# Designing a nanobody against a YtzH-like protein

Target, the YtzH-like protein from Bacillaceae: MPLSTNDKLSLIKDLLRSHQSEHFLTRNEREQLTQLLSNLADETTLDSRISDTISQISSANYTDTLDAQAVNMWIEQL

Starting nanobody, numbered sequentially along its chain: EVQLVESGGGVVQPGGSLRLSCVASRITISGRFMAWYRQTPGNQRDWLATISDKGGTTYADSVKGRFTVSRDNAKNTVYLQMNSLRPEDTALYYCRDFKENYWGQGTLVTVSS

In silico complex, binder last:
């Protein structure tokens, strides 16, 4: 059964919570995060605030600059 | 106290199958995303599969097509059906609740000829 848009957003939040708890993402977790972010970048129905948050997470994920303050902020924004 | 209890691990030959169970107590899995992870010696636990509260699933590339996660909310249980098992699948398998970061104690799967 495919993931809904809301499922994808919830999973991103869960992966950010995993990073918050463990202070890193594992290899498979990072791959999953990358796939979810890519899928959402193609969504045309996202609220602009959520879309901006997704873009920020995508940039940080690509440059491997996820840090605790940014992660905390993004969990709150989603 | 909240507990997640994995079971169903064992010794199996390459190509074999196992079905793991994760029974939750003191929390309900209804409305929760649940996940399976595994850990080999000297490595961190790594993600394998997640099931959404509505039954949507996603898998790590290394297990896609061989493993299937499912849930039975009435039994407060999540399952991992593992087919076409390989020696590299030998690991301690854990279930996880992301929302409150609960982990089980794991069930051991050994795949050897």
């Amino acid at each position: 059964m495919p993931l809904s848009t809301n499922d994808k957003l919830s999973l991103i939040k869960d992966l950010l919570r995993s990073h918050q708890s463990e202070h890193f993402l594992t290899r498979n977790e990072r791959e999953q995060l990358t796939q979810l972010l890519s899928n959402l970048a193609d969504e045309t129905t996202l609220d602009s605030r959520i879309s901006d948050t997704i873009s920020q997470i995508s940039s940080a994920n690509y440059t491997d600059t996820l840090d605790a303050q940014a992660v905390n902020m993004w969990i709150e924004q989603l | 106290e909240v507990q997640l209890v994995e079971s169903g691990g064992g010794v199996v030959q390459p190509g074999g199958s196992l079905r793991l169970s994760c029974v939750a107590s003191r929390i309900t899995i209804s409305g929760r995303f649940m996940a399976w992870y595994r850990q080999t010696p000297g490595n961190q636990r790594d993600w394998l599969a997640t099931i959404s509260d509505k039954g949507g699933t996603t898998y790590a590339d290394s297990v896609k097509g061989r493993f299937t996660v499912s849930r039975d909310n009435a039994k407060n249980t999540v399952y991992l059906q593992m087919n076409s098992l390989r020696p590299e699948d030998t690991a301690l398998y854990y279930c996880r609740d992301f929302k409150e970061n609960y982990w089980g104690q794991g069930t051991l799967v050994t795949v050897s000829s």

The structures and all effects on binding described here come from computation, not experiment.

Step 1. The CDR3 mutation N101I was predicted to boost binding. Asn101 had hydrogen-bonded to target Ser21, whereas isoleucine only grazed target Asp14. Elsewhere, the nanobody's Arg96 gained a salt bridge to Asp14 and its Phe98 packed against target Leu11, although hydrogen bonds to target Ser18 and Glu29 were lost. The benefit may have come from this rearrangement more than from isoleucine's own contact. N101I was kept.

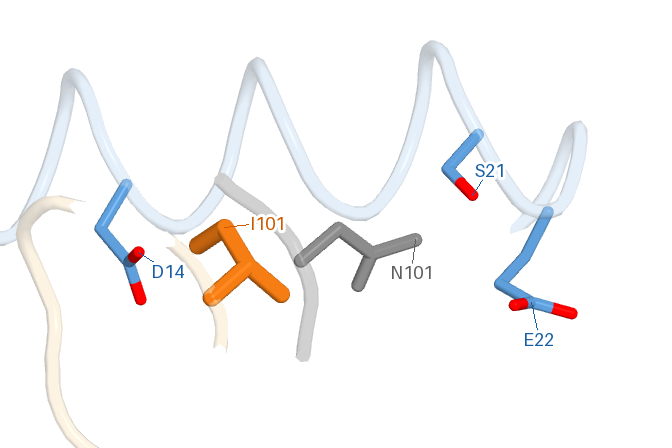
N101I near target Asp14, Ser21 and Glu22, with the old side chain gray, the new one orange and target residues blue. In every panel, a dashed line is a polar contact in that particular model; only those that persist from model to model count as bonds in the text.

Step 2. Predicted binding rose again with S52T in CDR2. Serine had hardly reached target Asp7, but threonine packed against it. Threonine retains the hydroxyl and adds a methyl group, which probably filled a little empty space. This mutation was also carried forward.

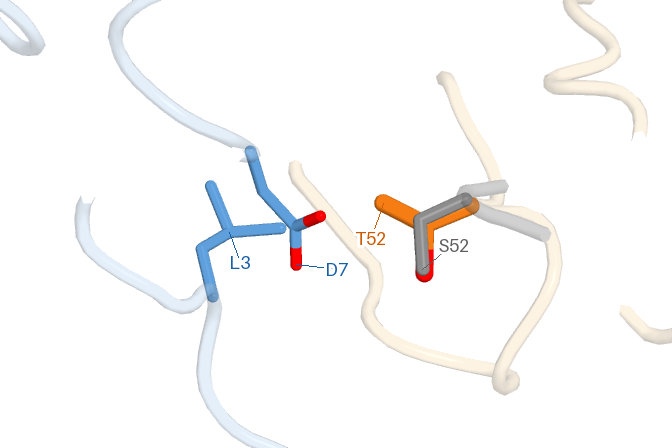
S52T with target Leu3 and Asp7.

Step 3. R96V, in CDR3, was predicted to diminish binding greatly. Arginine had formed a salt bridge with target Asp14, and with valine the complex could not be modelled reliably. A short, neutral side chain cannot pair with a carboxylate, so the nanobody had probably lost an anchor. Arg96 stayed.

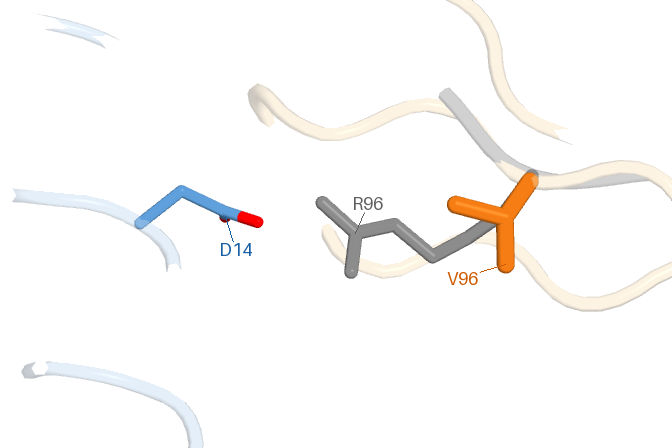
R96V laid onto the earlier design's pose, with target Asp14.

Step 4. The CDR2 mutation D53T sharply diminished predicted binding and was rejected. Asp53 had sat close to target Asp7, another negative charge, while threonine made no consistent contact. Removing a repulsion would ordinarily help, so the contacts did not explain this result.

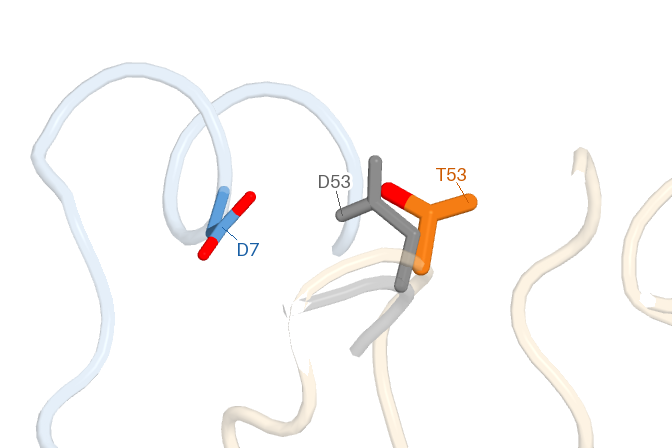
D53T with target Asp7.

Step 5. With G55W, also in CDR2, predicted binding was essentially unchanged. Glycine and tryptophan alike only brushed target Met1, suggesting that the large ring found little to pack against at this edge of the interface. Gly55 remained.

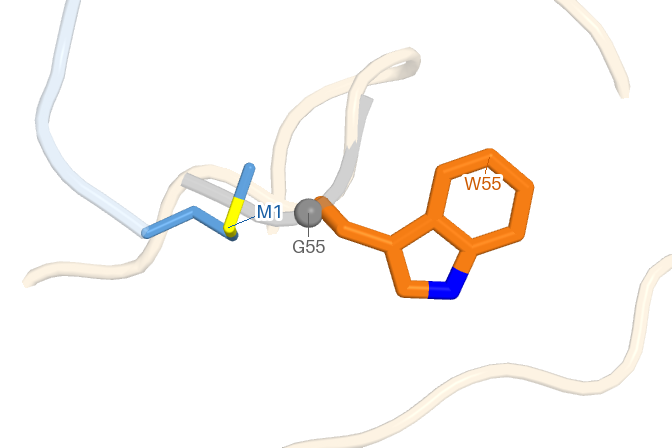
G55W with target Met1.

Step 6. F33G, in CDR1, was predicted to boost binding. Phenylalanine had packed against target Asp7, Ser10 and Leu11, whereas glycine merely skimmed Asp14. The nanobody shifted, so that its Tyr37 and Trp47 packed against target Glu29 and its Thr52 hydrogen-bonded to Asp7. Some contacts were lost, including the salt bridge from its Arg96 to Asp14. The ring may have been holding the partners out of a better fit. F33G joined N101I and S52T in the best design so far.

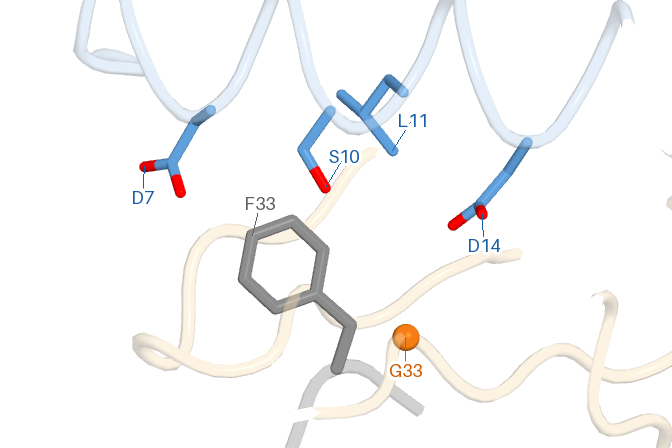
F33G with target Asp7, Ser10, Leu11 and Asp14.

Step 7. A large drop in predicted binding followed F98L in CDR3. Phenylalanine had lain across target Asp14, Arg17 and Ser18, but leucine retained only Asp14. The nanobody's Thr58 also lost its hold on target Gln32, and new contacts, including a salt bridge from its Arg96 to target Glu22, did not compensate. A flat ring probably covered this stretch of helix better than a branched chain. Phe98 was retained.

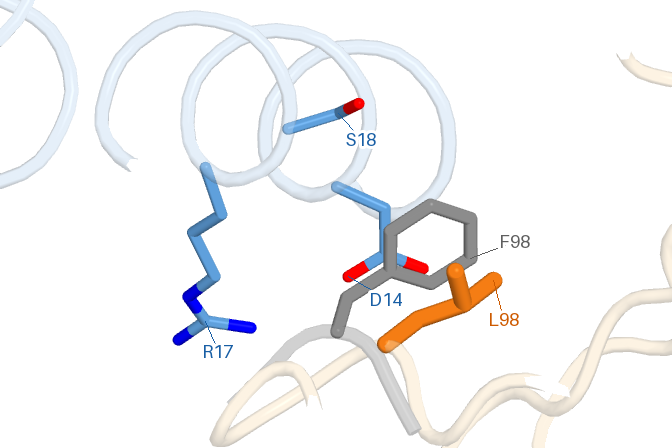
F98L with target Asp14, Arg17 and Ser18.

Step 8. T57V, in CDR2, left predicted binding about where it was and was not adopted. Both residues made only marginal contact with target Leu3, so exchanging a hydroxyl for a methyl apparently mattered little here.

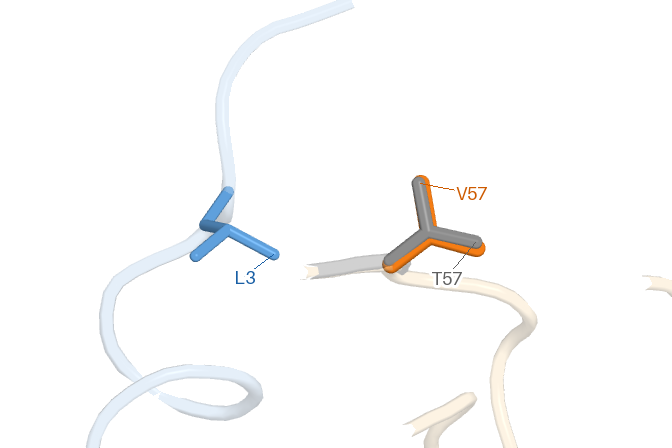
T57V with target Leu3.

Step 9. G33L was predicted to diminish binding. Where glycine had only skimmed target Asp14, leucine packed against target Ser10 and Leu11. However, the nanobody's Trp47 lost its packing on target Glu29, and its Thr58 let go of target Gln32. As with phenylalanine, bulk here seemed to buy local contact at the expense of the wider fit. Gly33 stayed.

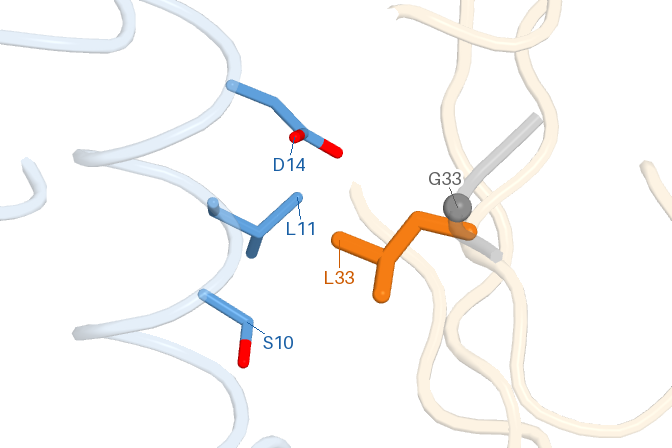
G33L with target Ser10, Leu11 and Asp14.

Step 10. The reversion T52S diminished predicted binding and was discarded. Serine preserved the hydrogen bond to target Asp7 and the packing on target Leu11, but no longer packed against Asp7. The nanobody's Asp53 and Lys54 gained hydrogen bonds to target Ser10, while its Gln44 and Lys99 lost contact with target Phe24 and Arg17, respectively. Together with step 2, this suggested that threonine's methyl group was useful.

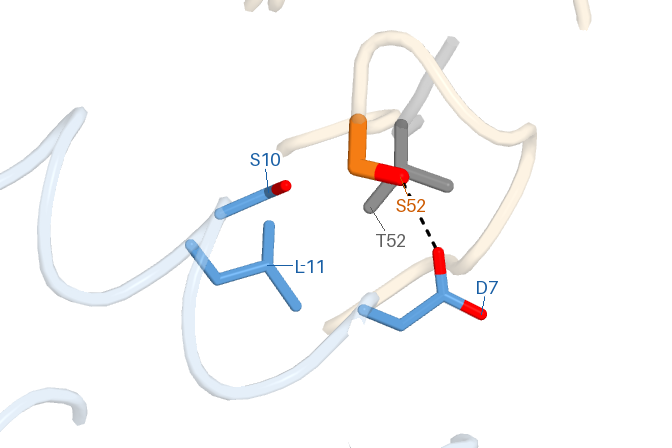
T52S with target Asp7, Ser10 and Leu11.

Step 11. For T50V in CDR2, the prediction was greatly diminished binding. Both side chains packed against target Leu11, and the nanobody's Thr58 moved its packing from Leu11 to target Leu3. That small difference did not readily account for the size of the loss. Thr50 was retained.

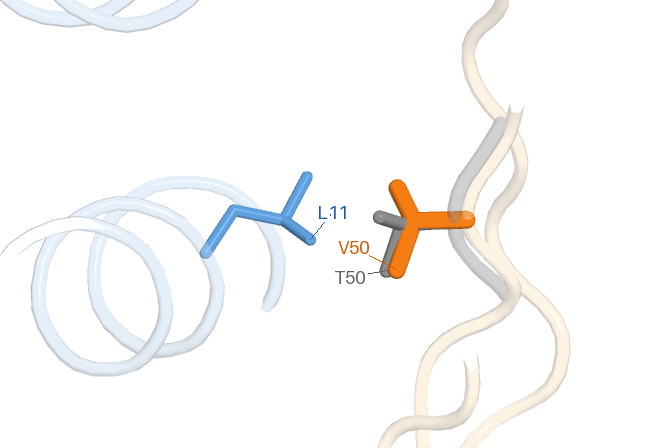
T50V with target Leu11.

Step 12. I101W was predicted to diminish binding markedly. Isoleucine had lightly touched target Ser21, whereas tryptophan found no lasting contact, and the nanobody's Lys99 came away from target Arg17. The bulky ring may have disturbed the arrangement of CDR3. Ile101 stayed.

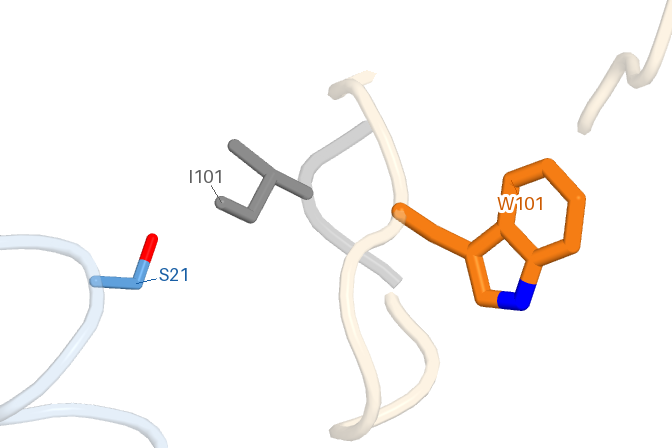
I101W with target Ser21.

Step 13. Predicted binding fell steeply with R96W. In the best design so far, Arg96 hydrogen-bonded to and packed against target Ser18 and formed a salt bridge with target Glu29. Tryptophan only grazed target Ser21. Since small valine and large tryptophan both fared badly, arginine's charge and flexible reach probably mattered more than bulk. Arg96 was kept.

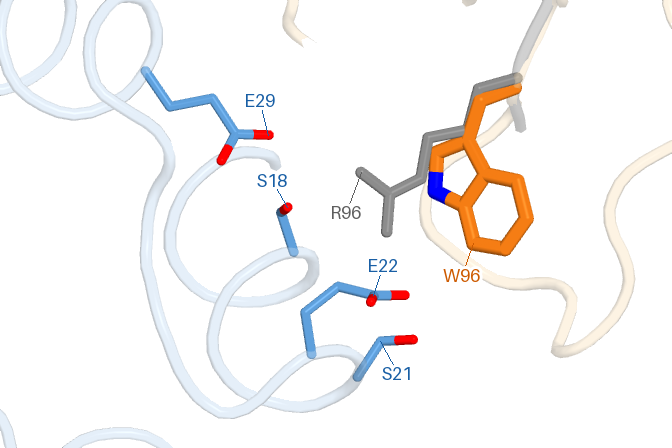
R96W with target Ser18, Ser21, Glu22 and Glu29.

Step 14. T57H made no appreciable difference to predicted binding, and Thr57 remained. Histidine, like threonine and valine, scarcely reached target Leu3, consistent with a position on the fringe of the interface.

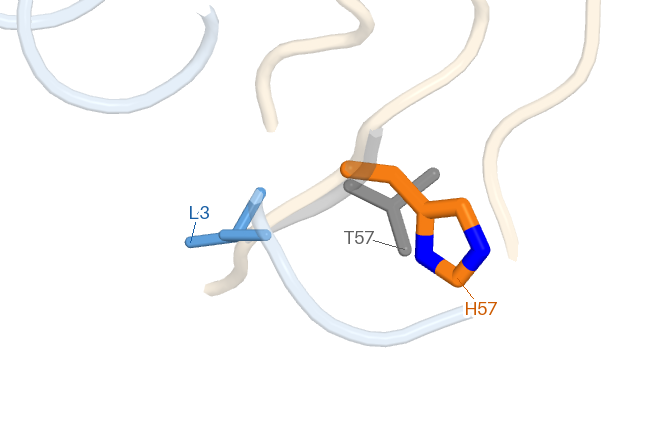
T57H with target Leu3.

Step 15. F98W was predicted to diminish binding substantially and was rejected. Tryptophan kept phenylalanine's packing on target Asp14 and Ser18 but missed target Arg17, which also lost contact with the nanobody's Lys99. Leucine had given up the same Arg17 contacts, so the site seemed to need phenylalanine's particular shape, not just a hydrophobic or aromatic group.

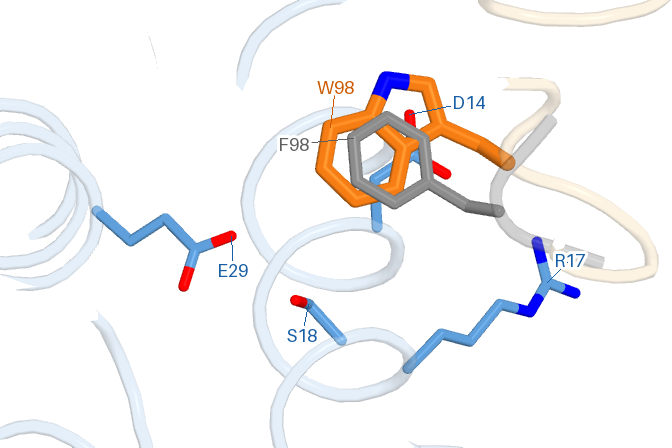
F98W with target Asp14, Arg17, Ser18 and Glu29.

Step 16. With T52K, predicted binding was severely diminished. Threonine had hydrogen-bonded to target Asp7 and packed against both Asp7 and Leu11, but lysine gave no dependable model of the complex. Although its charge complements aspartate, lysine was probably too long for this snug site. Thr52 stayed.

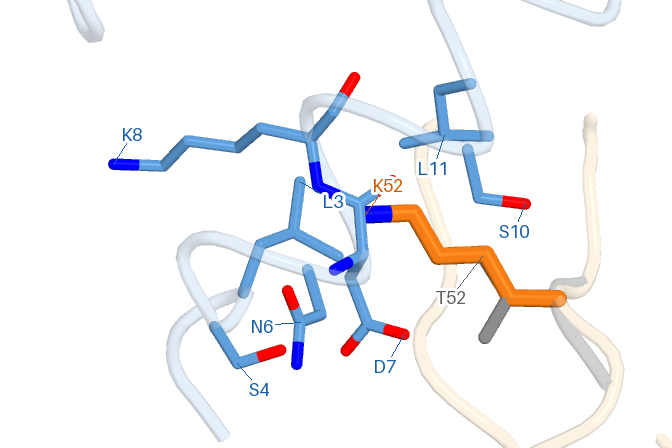
T52K laid onto the earlier design's pose, with target Leu3, Ser4, Asn6, Asp7, Lys8, Ser10 and Leu11.

Step 17. G56V, in CDR2, was predicted to diminish binding strongly and was not kept. Glycine had only brushed target Leu3 and Asp7. Valine packed against Asp7, but the nanobody's Thr52 lost both its hydrogen bond and its packing there, and its Thr58 stopped packing on target Gln32. Valine may have crowded out a better partner for Asp7, or strained a turn that relied on glycine's flexibility.

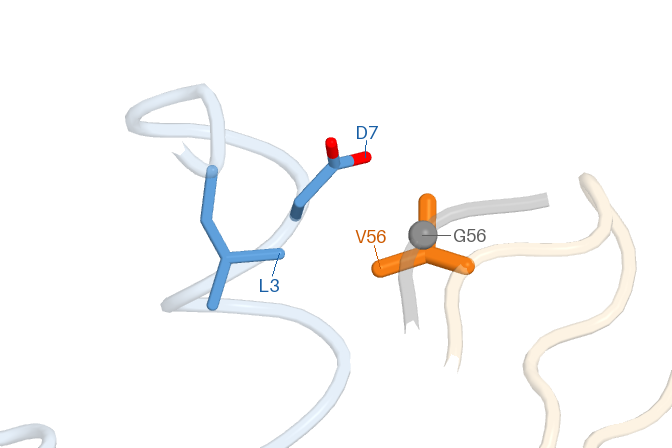
G56V with target Leu3 and Asp7.

The best design overall was N101I/S52T/F33G, reached at step 6. It was predicted to bind far better than the starting nanobody, and its interface was modelled with confidence.

Final nanobody: EVQLVESGGGVVQPGGSLRLSCVASRITISGRGMAWYRQTPGNQRDWLATITDKGGTTYADSVKGRFTVSRDNAKNTVYLQMNSLRPEDTALYYCRDFKEIYWGQGTLVTVSS

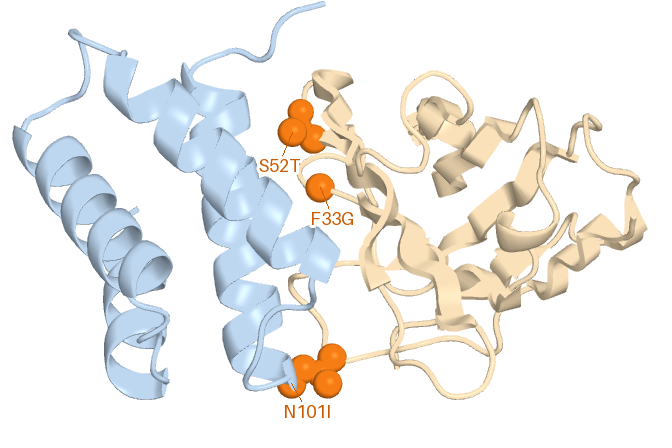
The whole final complex, with the target pale blue, the nanobody pale orange and the side chains that differ from the start as orange spheres.

For this target, the predictions favor a CDR3 with Arg96, whose long, positive side chain reached target Ser18 and Glu29, and Phe98, whose ring lay across target Asp14, Arg17 and Ser18. At nanobody position 101, they favor isoleucine over asparagine or tryptophan, despite its slight contact. Around target Asp7 and Leu11, they favor compact residues: Thr52 for a hydrogen bond plus packing, Thr50 against Leu11, and glycine at positions 33 and 56, probably to leave room.

The nanobody's framework carried the other side of the modelled interface. Tyr37, Gln44, Asp46, Trp47 and Ala60, together with Thr58 of CDR2, supplied hydrogen bonds and packing across target Phe24, Thr26, Asn28, Glu29 and Gln32. None of these nanobody residues was mutated, so their individual importance remained untested.

The predictions argue against adding bulk at nanobody positions 33 and 56, placing a long side chain at 52, or replacing Arg96 or Phe98. They also caution against assuming that a similar shape (T50V) or the removal of a like charge (D53T) is safe. Positions 55 and 57 tolerated the mutations tried but offered no predicted gain.